# Side-chain preferences of a nanobody against a RelE/ParE family toxin

The target is a type II toxin-antitoxin system RelE/ParE family toxin from Pseudomonadota: MWSVETLDKRVDRELEKLPRDLFARFLRIADLLTEQGPETVGMPHVRSLSGAGGLWEIRMSGKDGIARAIYVKASGQRLIVVHAFLKKTQKTPKTALETARKRAKEVI

The starting binder is a nanobody of 116 residues: EVQLVESGGGLVQPGRSLTLSCAASGFTVFTFIMGWYRQAPGKQRELVAAIFLSTTNYADSVKGRFTISRDNAKNSIYLQMNSLRPEDTALYYCAAYHVADDAEYWGQGTQVTVSS

Here is the predicted structure of the unmutated complex.
């Protein structure tokens, strides 16, 4: 059975800062990933980030805007969320990708 | 159907340890605020410990002695209770709250009695 986890309190705080409807969307997609597995859940809920070496994004959209949560697959069938942020443009910010890459290296 | 089933309660001597378990079905524990509450006779139910995402919270009376944990693969939470005292005697409840759905669920409770 797959699990969804956050890396640490930094990520918890990023998720909690999101508008409530976007945070609720995150929780529902996390439930889908746990129930169906990452191989089954796809667009519009998740996608692989091209050129980002094993990073994936959970896609949250609602009345309060757009947000993303970046995760990696880890051993033991774990999906570890490493960064969450509000999306100001259609393109994932370079700084968000850099943050996610740095944090992904901390995943054990 | 949502169910929360507590186990692991019992009679123990002061200073000993117990581990409580709560097995959840009908929902995934990661996406809920999961917690342990306790109620002694004649007292109000009080929060003991809670876990949500990677954050844990504890009542002041149990900090350093009790540890809440979550096993997502087993869809369960646990309460490790060390250095038990007579004042920890209570009915311990597992509870779950889903922020997105504003849904709240409770187990039936497991009795912990700490006595010489």
């Amino acid at each position: 059975m797959w699990s969804v986890e956050t890396l640490d309190k930094r990520v918890d705080r990023e998720l909690e800062k999101l508008p409530r409807d976007l945070f609720a969307r995150f929780l529902r997609i996390a439930d889908l990933l746990t129930e169906q597995g990452p191989e089954t859940v796809g667009m519009p809920h998740v996608r692989s980030l091209s050129g980002a070496g094993g990073l994936w994004e959970i896609r949250m959209s609602g009345k309060d805007g757009i947000a993303r949560a970046i995760y990696v697959k880890a051993s033991g069938q774990r999906l570890i969320v490493v960064h969450a942020f509000l999306k100001k443009t259609q393109k994932t910010p370079k700084t968000a990708l850099e943050t996610a890459r740095k944090r992904a290296k901390e995943v054990i | 159907e949502v169910q929360l089933v507590e186990s692991g309660g019992g009679l123990v001597q002061p200073g000993r340890s117990l581990t409580l378990s709560c097995a959840a079905s009908g929902f995934t524990v990661f996406t809920f605020i999961m917690g342990w509450y306790r109620q002694a006779p004649g007292k109000q139910r009080e929060l003991v410990a809670a876990i949500f995402l990677s954050t844990t919270n504890y009542a002041d009376s149990v900090k350093g002695r009790f540890t809440i944990s979550r096993d997502n693969a087993k869809n369960s939470i646990y309460l490790q209770m060390n250095s038990l005292r007579p004042e920890d005697t209570a009915l311990y409840y597992c509870a779950a709250y889903h922020v997105a759905d504003d849904a709240e669920y409770w187990g039936q409770g497991t009795q912990v009695t700490v006595s010489s």

The site spans a target strand (Ser3 to Thr6), a short loop (Leu7 and Asp8) and helical surfaces, where nonpolar Leu15, Phe23, Ala24, Phe26, Leu27 and Ala30 lie among polar residues such as Asp12, Arg20, Asp31 and Thr34. The binder meets it mainly through its complementarity-determining loops, CDR1 to CDR3. Numbering is sequential along each chain and follows no antibody scheme.

Every structure and outcome here is computed, and none is measured. Each mutant is compared with its parent, the best design up to that point.

## 1. Proline in place of Ile33

Binder Ile33, in CDR1, has no stable contact with the target. The mutant carrying proline is predicted to underperform the parent in binding. No reliable complex emerges. Proline restricts the backbone and lacks an amide hydrogen, so it may distort the support for CDR1.

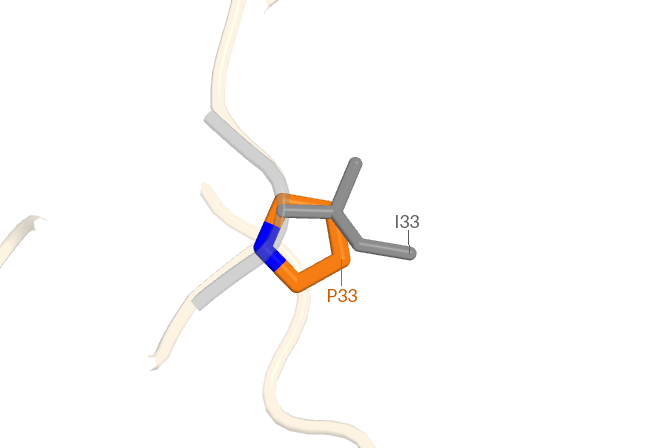
Proline in place of binder Ile33, with the old side chain gray and the new one orange; target residues, blue in other close-ups, are too distant to appear. Each close-up shows one of several predicted models, with close polar atoms joined by dashes; the text follows the consensus of the predictions, so the two can differ.

## 2. Tyrosine in place of Phe30

Phe30, in CDR1, rests against Val4 and Glu5 of the target strand. Should tyrosine replace it, recognition of the target is expected to deteriorate. The mutant's placement is uncertain, but one possibility is that the added hydroxyl makes the ring too long for this space.

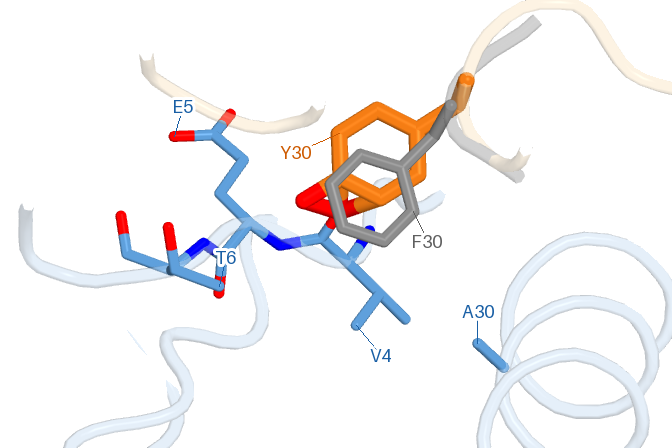
Tyrosine in place of binder Phe30, beside target Val4, Glu5, Thr6 and Ala30.

## 3. Histidine in place of Thr55

Thr55, in CDR2, hydrogen-bonds to target Asp12 through both backbone and side chain. After replacement with histidine, the binder is predicted to bind more loosely. It finds no well-defined position on the toxin. A bulky imidazole probably cannot reproduce the short reach from threonine's hydroxyl to the carboxylate.

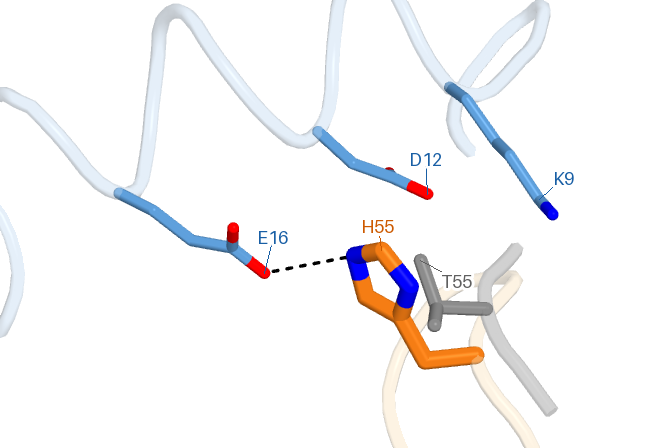
Histidine in place of binder Thr55, near target Lys9, Asp12 and Glu16.

## 4. Tyrosine in place of Val99

Val99, in CDR3, uses its backbone to hydrogen-bond to target Arg20. The binder carrying tyrosine roughly matches the parent in predicted binding. The backbone bond persists, and the ring reaches target Phe23 without evident benefit, suggesting that this side chain matters little. The starting design remains the parent.

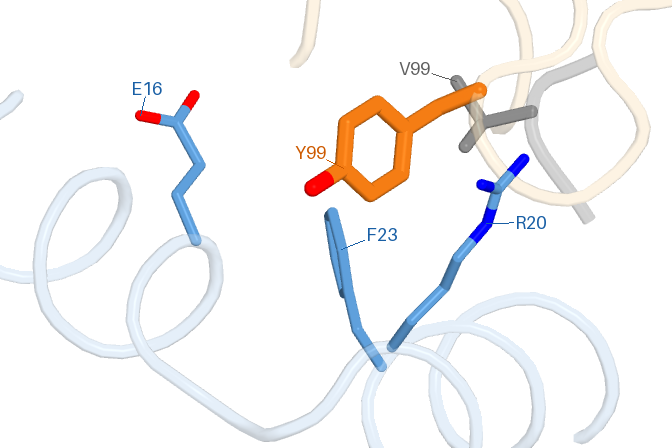
Tyrosine in place of binder Val99, with target Glu16, Arg20 and Phe23.

## 5. Asparagine in place of Phe52

Phe52, in CDR2, lies against target Phe23. Should asparagine take its place, recognition is predicted to weaken. No dependable binding arrangement results. A short, polar amide is presumably a poor partner for the target's aromatic ring.

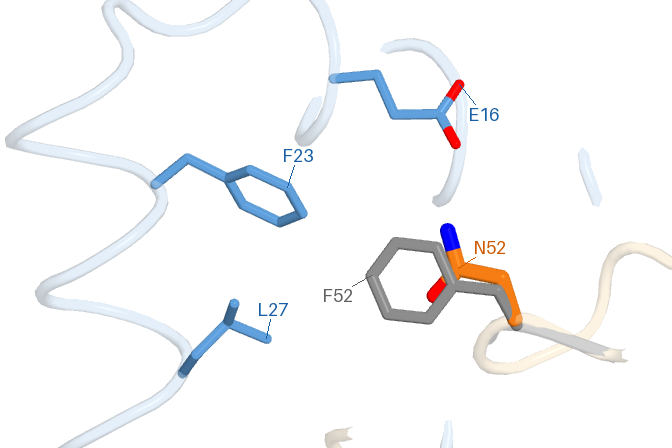
Asparagine in place of binder Phe52, overlaid on the parent's pose, with target Glu16, Phe23 and Leu27.

## 6. Glycine in place of Ser54

Ser54, in CDR2, hydrogen-bonds to target Thr6, Asp12 and the backbone of Asp8, against which it also packs. After replacement with glycine, looser binding is expected. The complex is poorly defined. Glycine removes the hydroxyl and frees the backbone, either of which could unsettle this polar network.

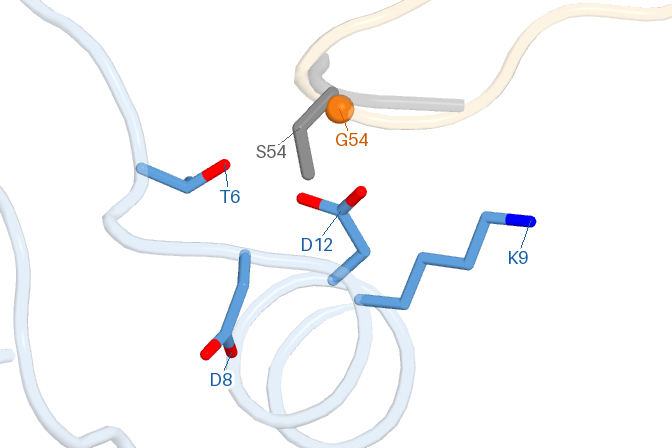
Glycine in place of binder Ser54, overlaid on the parent's pose, with target Thr6, Asp8, Lys9 and Asp12.

## 7. Valine in place of Ala100

Ala100, in CDR3, touches Ala24 on a target helix. The mutant carrying valine far outperforms the parent in predicted binding, and becomes the new parent.

Valine still contacts Ala24. Elsewhere, binder Phe30 reaches target Phe26 and binder Ser54 bonds to the backbone of target Thr6, while hydrogen bonds from binder Thr28 to target Asp31 and from the Ser54 side chain to target Asp12 disappear. The branched side chain may fit the helix more snugly and reseat the binder, although the contacts alone do not explain so large a gain.

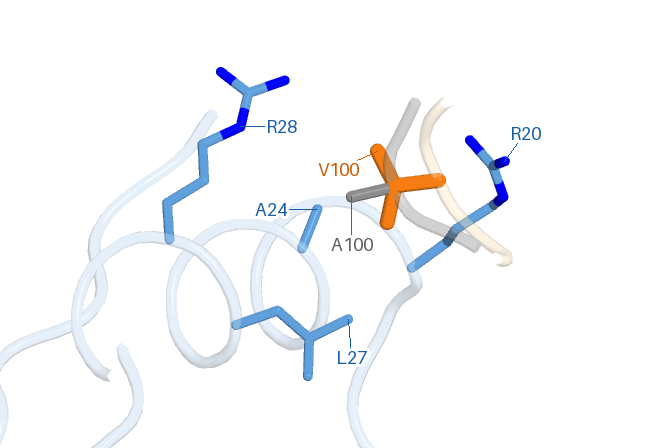
Valine in place of binder Ala100, facing target Arg20, Ala24, Leu27 and Arg28.

## 8. Methionine in place of Phe52

In the new parent, binder Phe52 still meets target Phe23. Should methionine replace it, recognition is expected to deteriorate sharply. Methionine touches target Phe23 and Leu27, and neighbouring CDR2 residues gain contacts with target Asp12 and Glu16. However, binder Ser54 loses its backbone-mediated bonds with target Thr6, and binder Phe30 leaves target Ala30. In this parent, the rigid ring may help hold CDR2 against the strand.

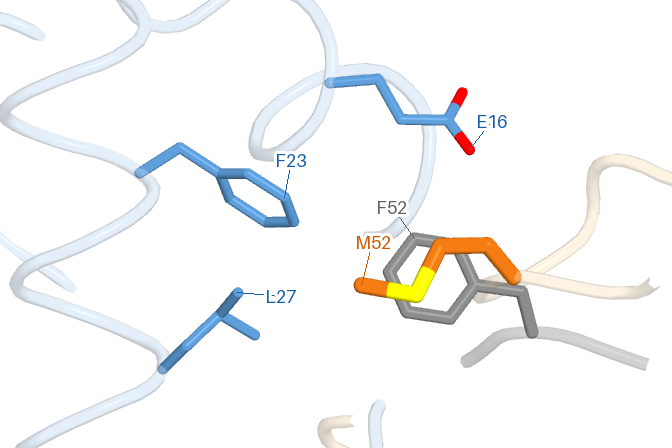
Methionine in place of binder Phe52, beside target Glu16, Phe23 and Leu27.

## 9. Tyrosine in place of Phe52

This replacement adds a hydroxyl to the binder ring that contacts target Phe23. After the change, the binder is predicted to bind far more loosely. Tyrosine keeps the Phe23 contact, but the backbone of binder Ser54 loses its bond to target Thr6. The hydroxyl may be costly to bury, though the contacts account poorly for the size of the loss.

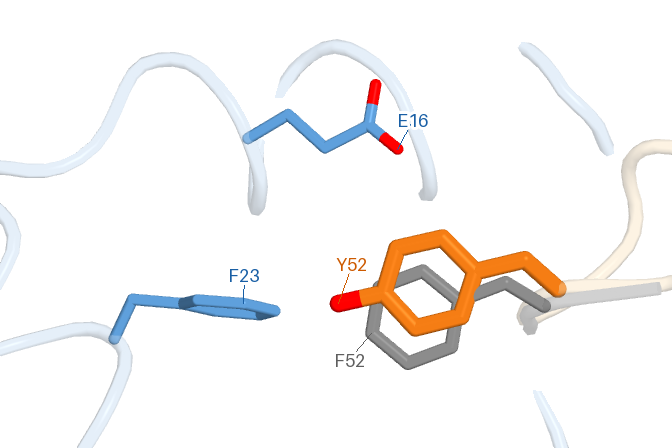
Tyrosine in place of binder Phe52, with target Glu16 and Phe23.

## 10. Tyrosine in place of Ser54

Binder Ser54 now hydrogen-bonds to both side chain and backbone of target Thr6, touches Asp8, and bonds through its own backbone to Thr6 and Asp12. The mutant carrying tyrosine falls far short of the parent in computed binding. It cannot be placed reliably, probably because the ring is too large for the space serine occupies.

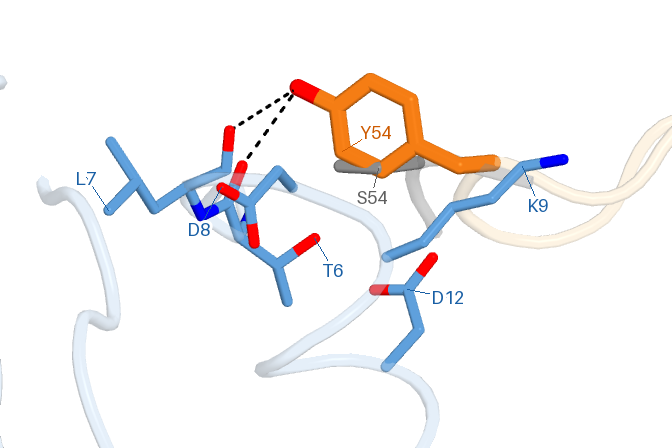
Tyrosine in place of binder Ser54, near target Thr6, Leu7, Asp8, Lys9 and Asp12.

## 11. Phenylalanine in place of Leu53

Leu53, in CDR2, contacts target Asp12 and Phe23. Should phenylalanine replace it, recognition is predicted to improve. The ring retains both partners and extends to target Thr6, Leu15, Phe26 and Leu27. It appears to fill a largely hydrophobic hollow between strand and helices more completely than leucine does. Phe53 is carried forward alongside Val100.

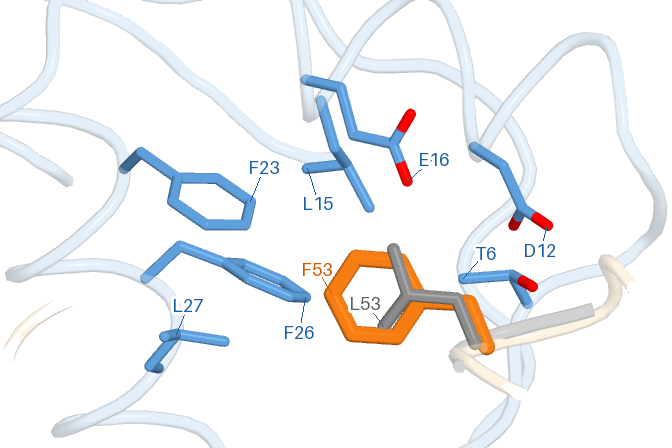
Phenylalanine in place of binder Leu53, among target Thr6, Asp12, Leu15, Phe23, Phe26 and Leu27.

## 12. Glutamine in place of Phe53

Binder Phe53 lies among target Leu15, Phe23, Phe26 and Leu27, also touching Thr6 and Asp12. After replacement with glutamine, much looser binding is expected. No convincing complex forms in the prediction. An amide here would probably give up its bonds to water and find too few polar partners in return.

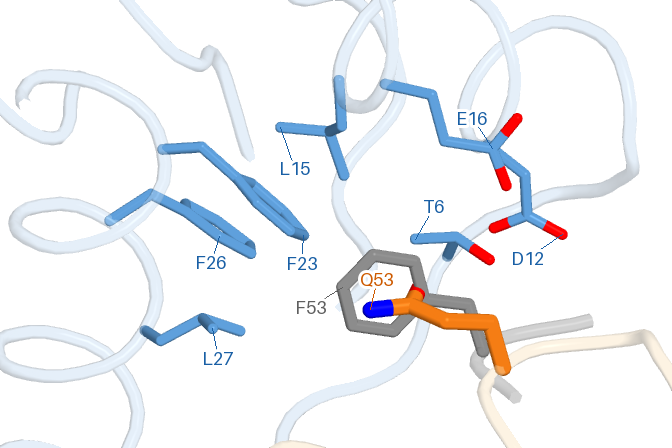
Glutamine in place of binder Phe53, among target Thr6, Asp12, Leu15, Phe23, Phe26 and Leu27.

## 13. Glycine in place of Thr31

Thr31, in CDR1, sits against target Leu27 and Asp31 and hydrogen-bonds to the latter. The binder carrying glycine is predicted to underperform the parent by a wide margin. Glycine only grazes Leu27, and a new contact between binder Val100 and target Phe23 does not compensate. Threonine seems suited to this boundary, offering a methyl group to nonpolar surface and a hydroxyl to the acid.

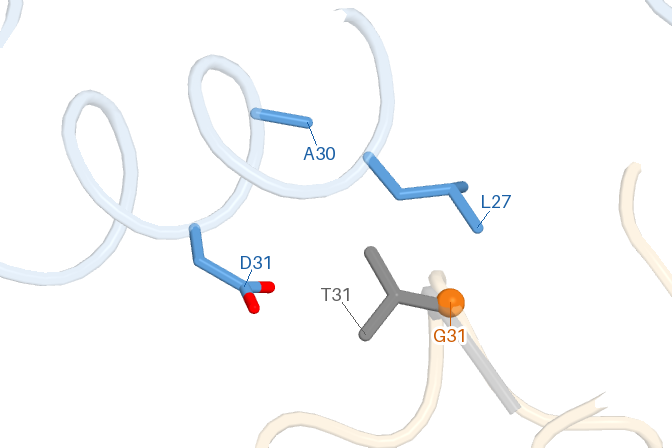
Glycine in place of binder Thr31, facing target Leu27, Ala30 and Asp31.

## 14. Methionine in place of Phe52, beside Phe53

Binder Phe52 still contacts target Phe23, but its neighbour is now phenylalanine. Should methionine be introduced here, recognition is expected to continue essentially unaltered. Methionine merely brushes target Asp12 and Phe23. The contrast with mutant 8 suggests that Phe53 anchors CDR2 well enough to make the adjacent ring less important. With no gain, the parent keeps Phe52.

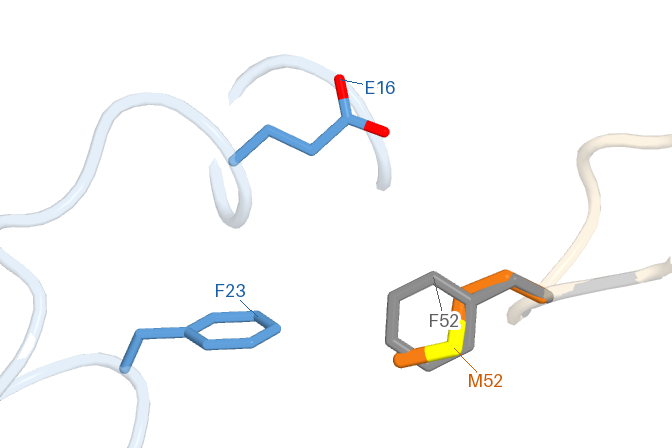
Methionine in place of binder Phe52, near target Glu16 and Phe23.

## 15. Leucine in place of Val100

In this parent, binder Val100 touches target Ala24 and bonds through its backbone to target Arg20. After replacement with leucine, the binder is predicted to bind less tightly. Leucine preserves both interactions and adds packing against target Arg20 and Leu27, so lost contacts do not explain the result. The longer side chain may fit awkwardly where valine sits comfortably.

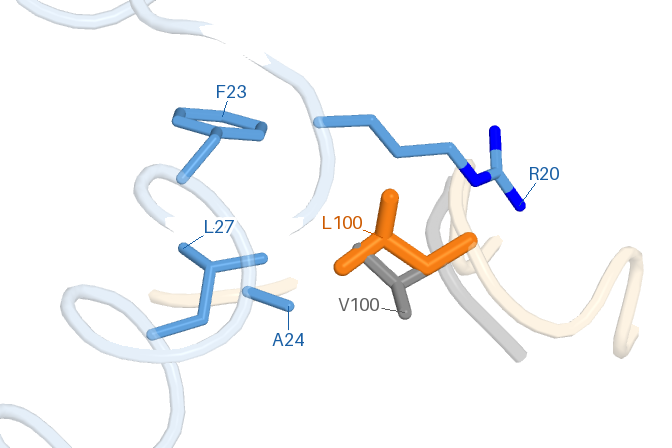
Leucine in place of binder Val100, with target Arg20, Phe23, Ala24 and Leu27.

## 16. Asparagine in place of Phe30

Binder Phe30 now spans target Val4, Glu5, Thr6, Phe26 and Ala30. The mutant carrying asparagine is about level with the parent in modelled binding.

Asparagine touches target Ser3 and hydrogen-bonds to Thr34 and the Val4 backbone. Other contacts shift: binder Thr31 trades target Leu27 for Ala30, binder Phe53 trades target Asp12 and Leu15 for Glu5, and framework Asn72 meets target Ser3. The new polar bonds plausibly offset the lost packing. The replacement is not carried forward.

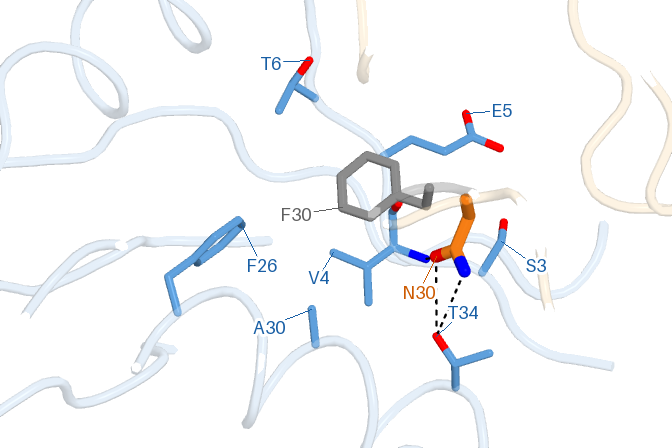
Asparagine in place of binder Phe30, beside target Ser3, Val4, Phe26, Ala30 and Thr34.

## 17. Arginine in place of Ser54

Binder Ser54 retains its hydrogen bonds with target Thr6 and Asp12 and its contact with Asp8. Should arginine replace it, recognition is predicted to deteriorate greatly.

Arginine forms a salt bridge with target Asp12 and hydrogen-bonds to Thr6 and the Leu7 backbone. Yet binder Phe53 loses target Thr6 and Phe26 while gaining Glu16, and the backbones of binder residues 54 and 55 lose their bonds to target Thr6 and Asp12, respectively. Accommodating the long side chain apparently displaces CDR2 at a cost that charge pairing cannot repay.

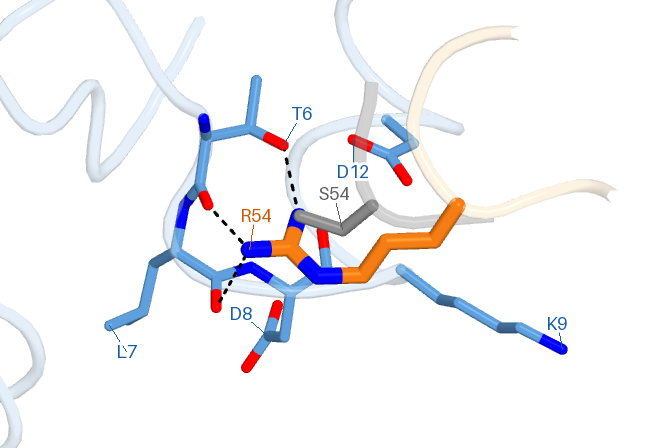
Arginine in place of binder Ser54, near target Thr6, Leu7, Asp8, Lys9 and Asp12.

## The resulting design and what the target favors

The best design overall carries phenylalanine in place of Leu53 and valine in place of Ala100. It is predicted to bind far better than the starting nanobody, and its interface is modelled with confidence.

Its sequence is: EVQLVESGGGLVQPGRSLTLSCAASGFTVFTFIMGWYRQAPGKQRELVAAIFFSTTNYADSVKGRFTISRDNAKNSIYLQMNSLRPEDTALYYCAAYHVVDDAEYWGQGTQVTVSS

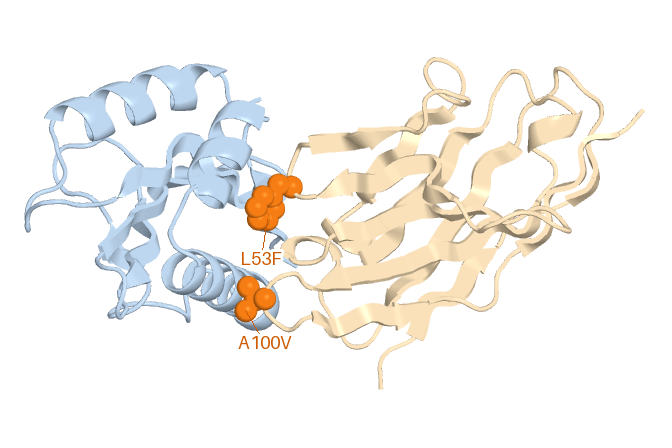
The whole final complex, with the target pale blue, the binder pale orange and the side chains that differ from the start as orange spheres.

The predictions favor a hydrophobic centre bordered by small hydrogen-bonding residues. Binder position 53 is best served by a large nonpolar ring reaching target Leu15, Phe23, Phe26 and Leu27. At position 100, facing target Ala24, compact valine is preferred to both alanine and leucine. Phenylalanine is the dependable choice at position 52, with methionine tolerated only alongside Phe53.

Around this centre, the predictions favor keeping the binder's small hydroxyl residues: Thr31 against target Asp31, Ser54 against target Thr6, and Thr55 against target Asp12. There is more latitude at binder position 99, which accepts valine or tyrosine, and at position 30, which accepts phenylalanine or asparagine.

They disfavor proline at binder position 33, tyrosine at 30 or 52, polar amides at 52 or 53, glycine at 31 or 54, and bulky side chains at 54 or 55. Additional contacts, even a salt bridge, do not ensure better predicted binding, particularly when they disturb the seating of CDR2.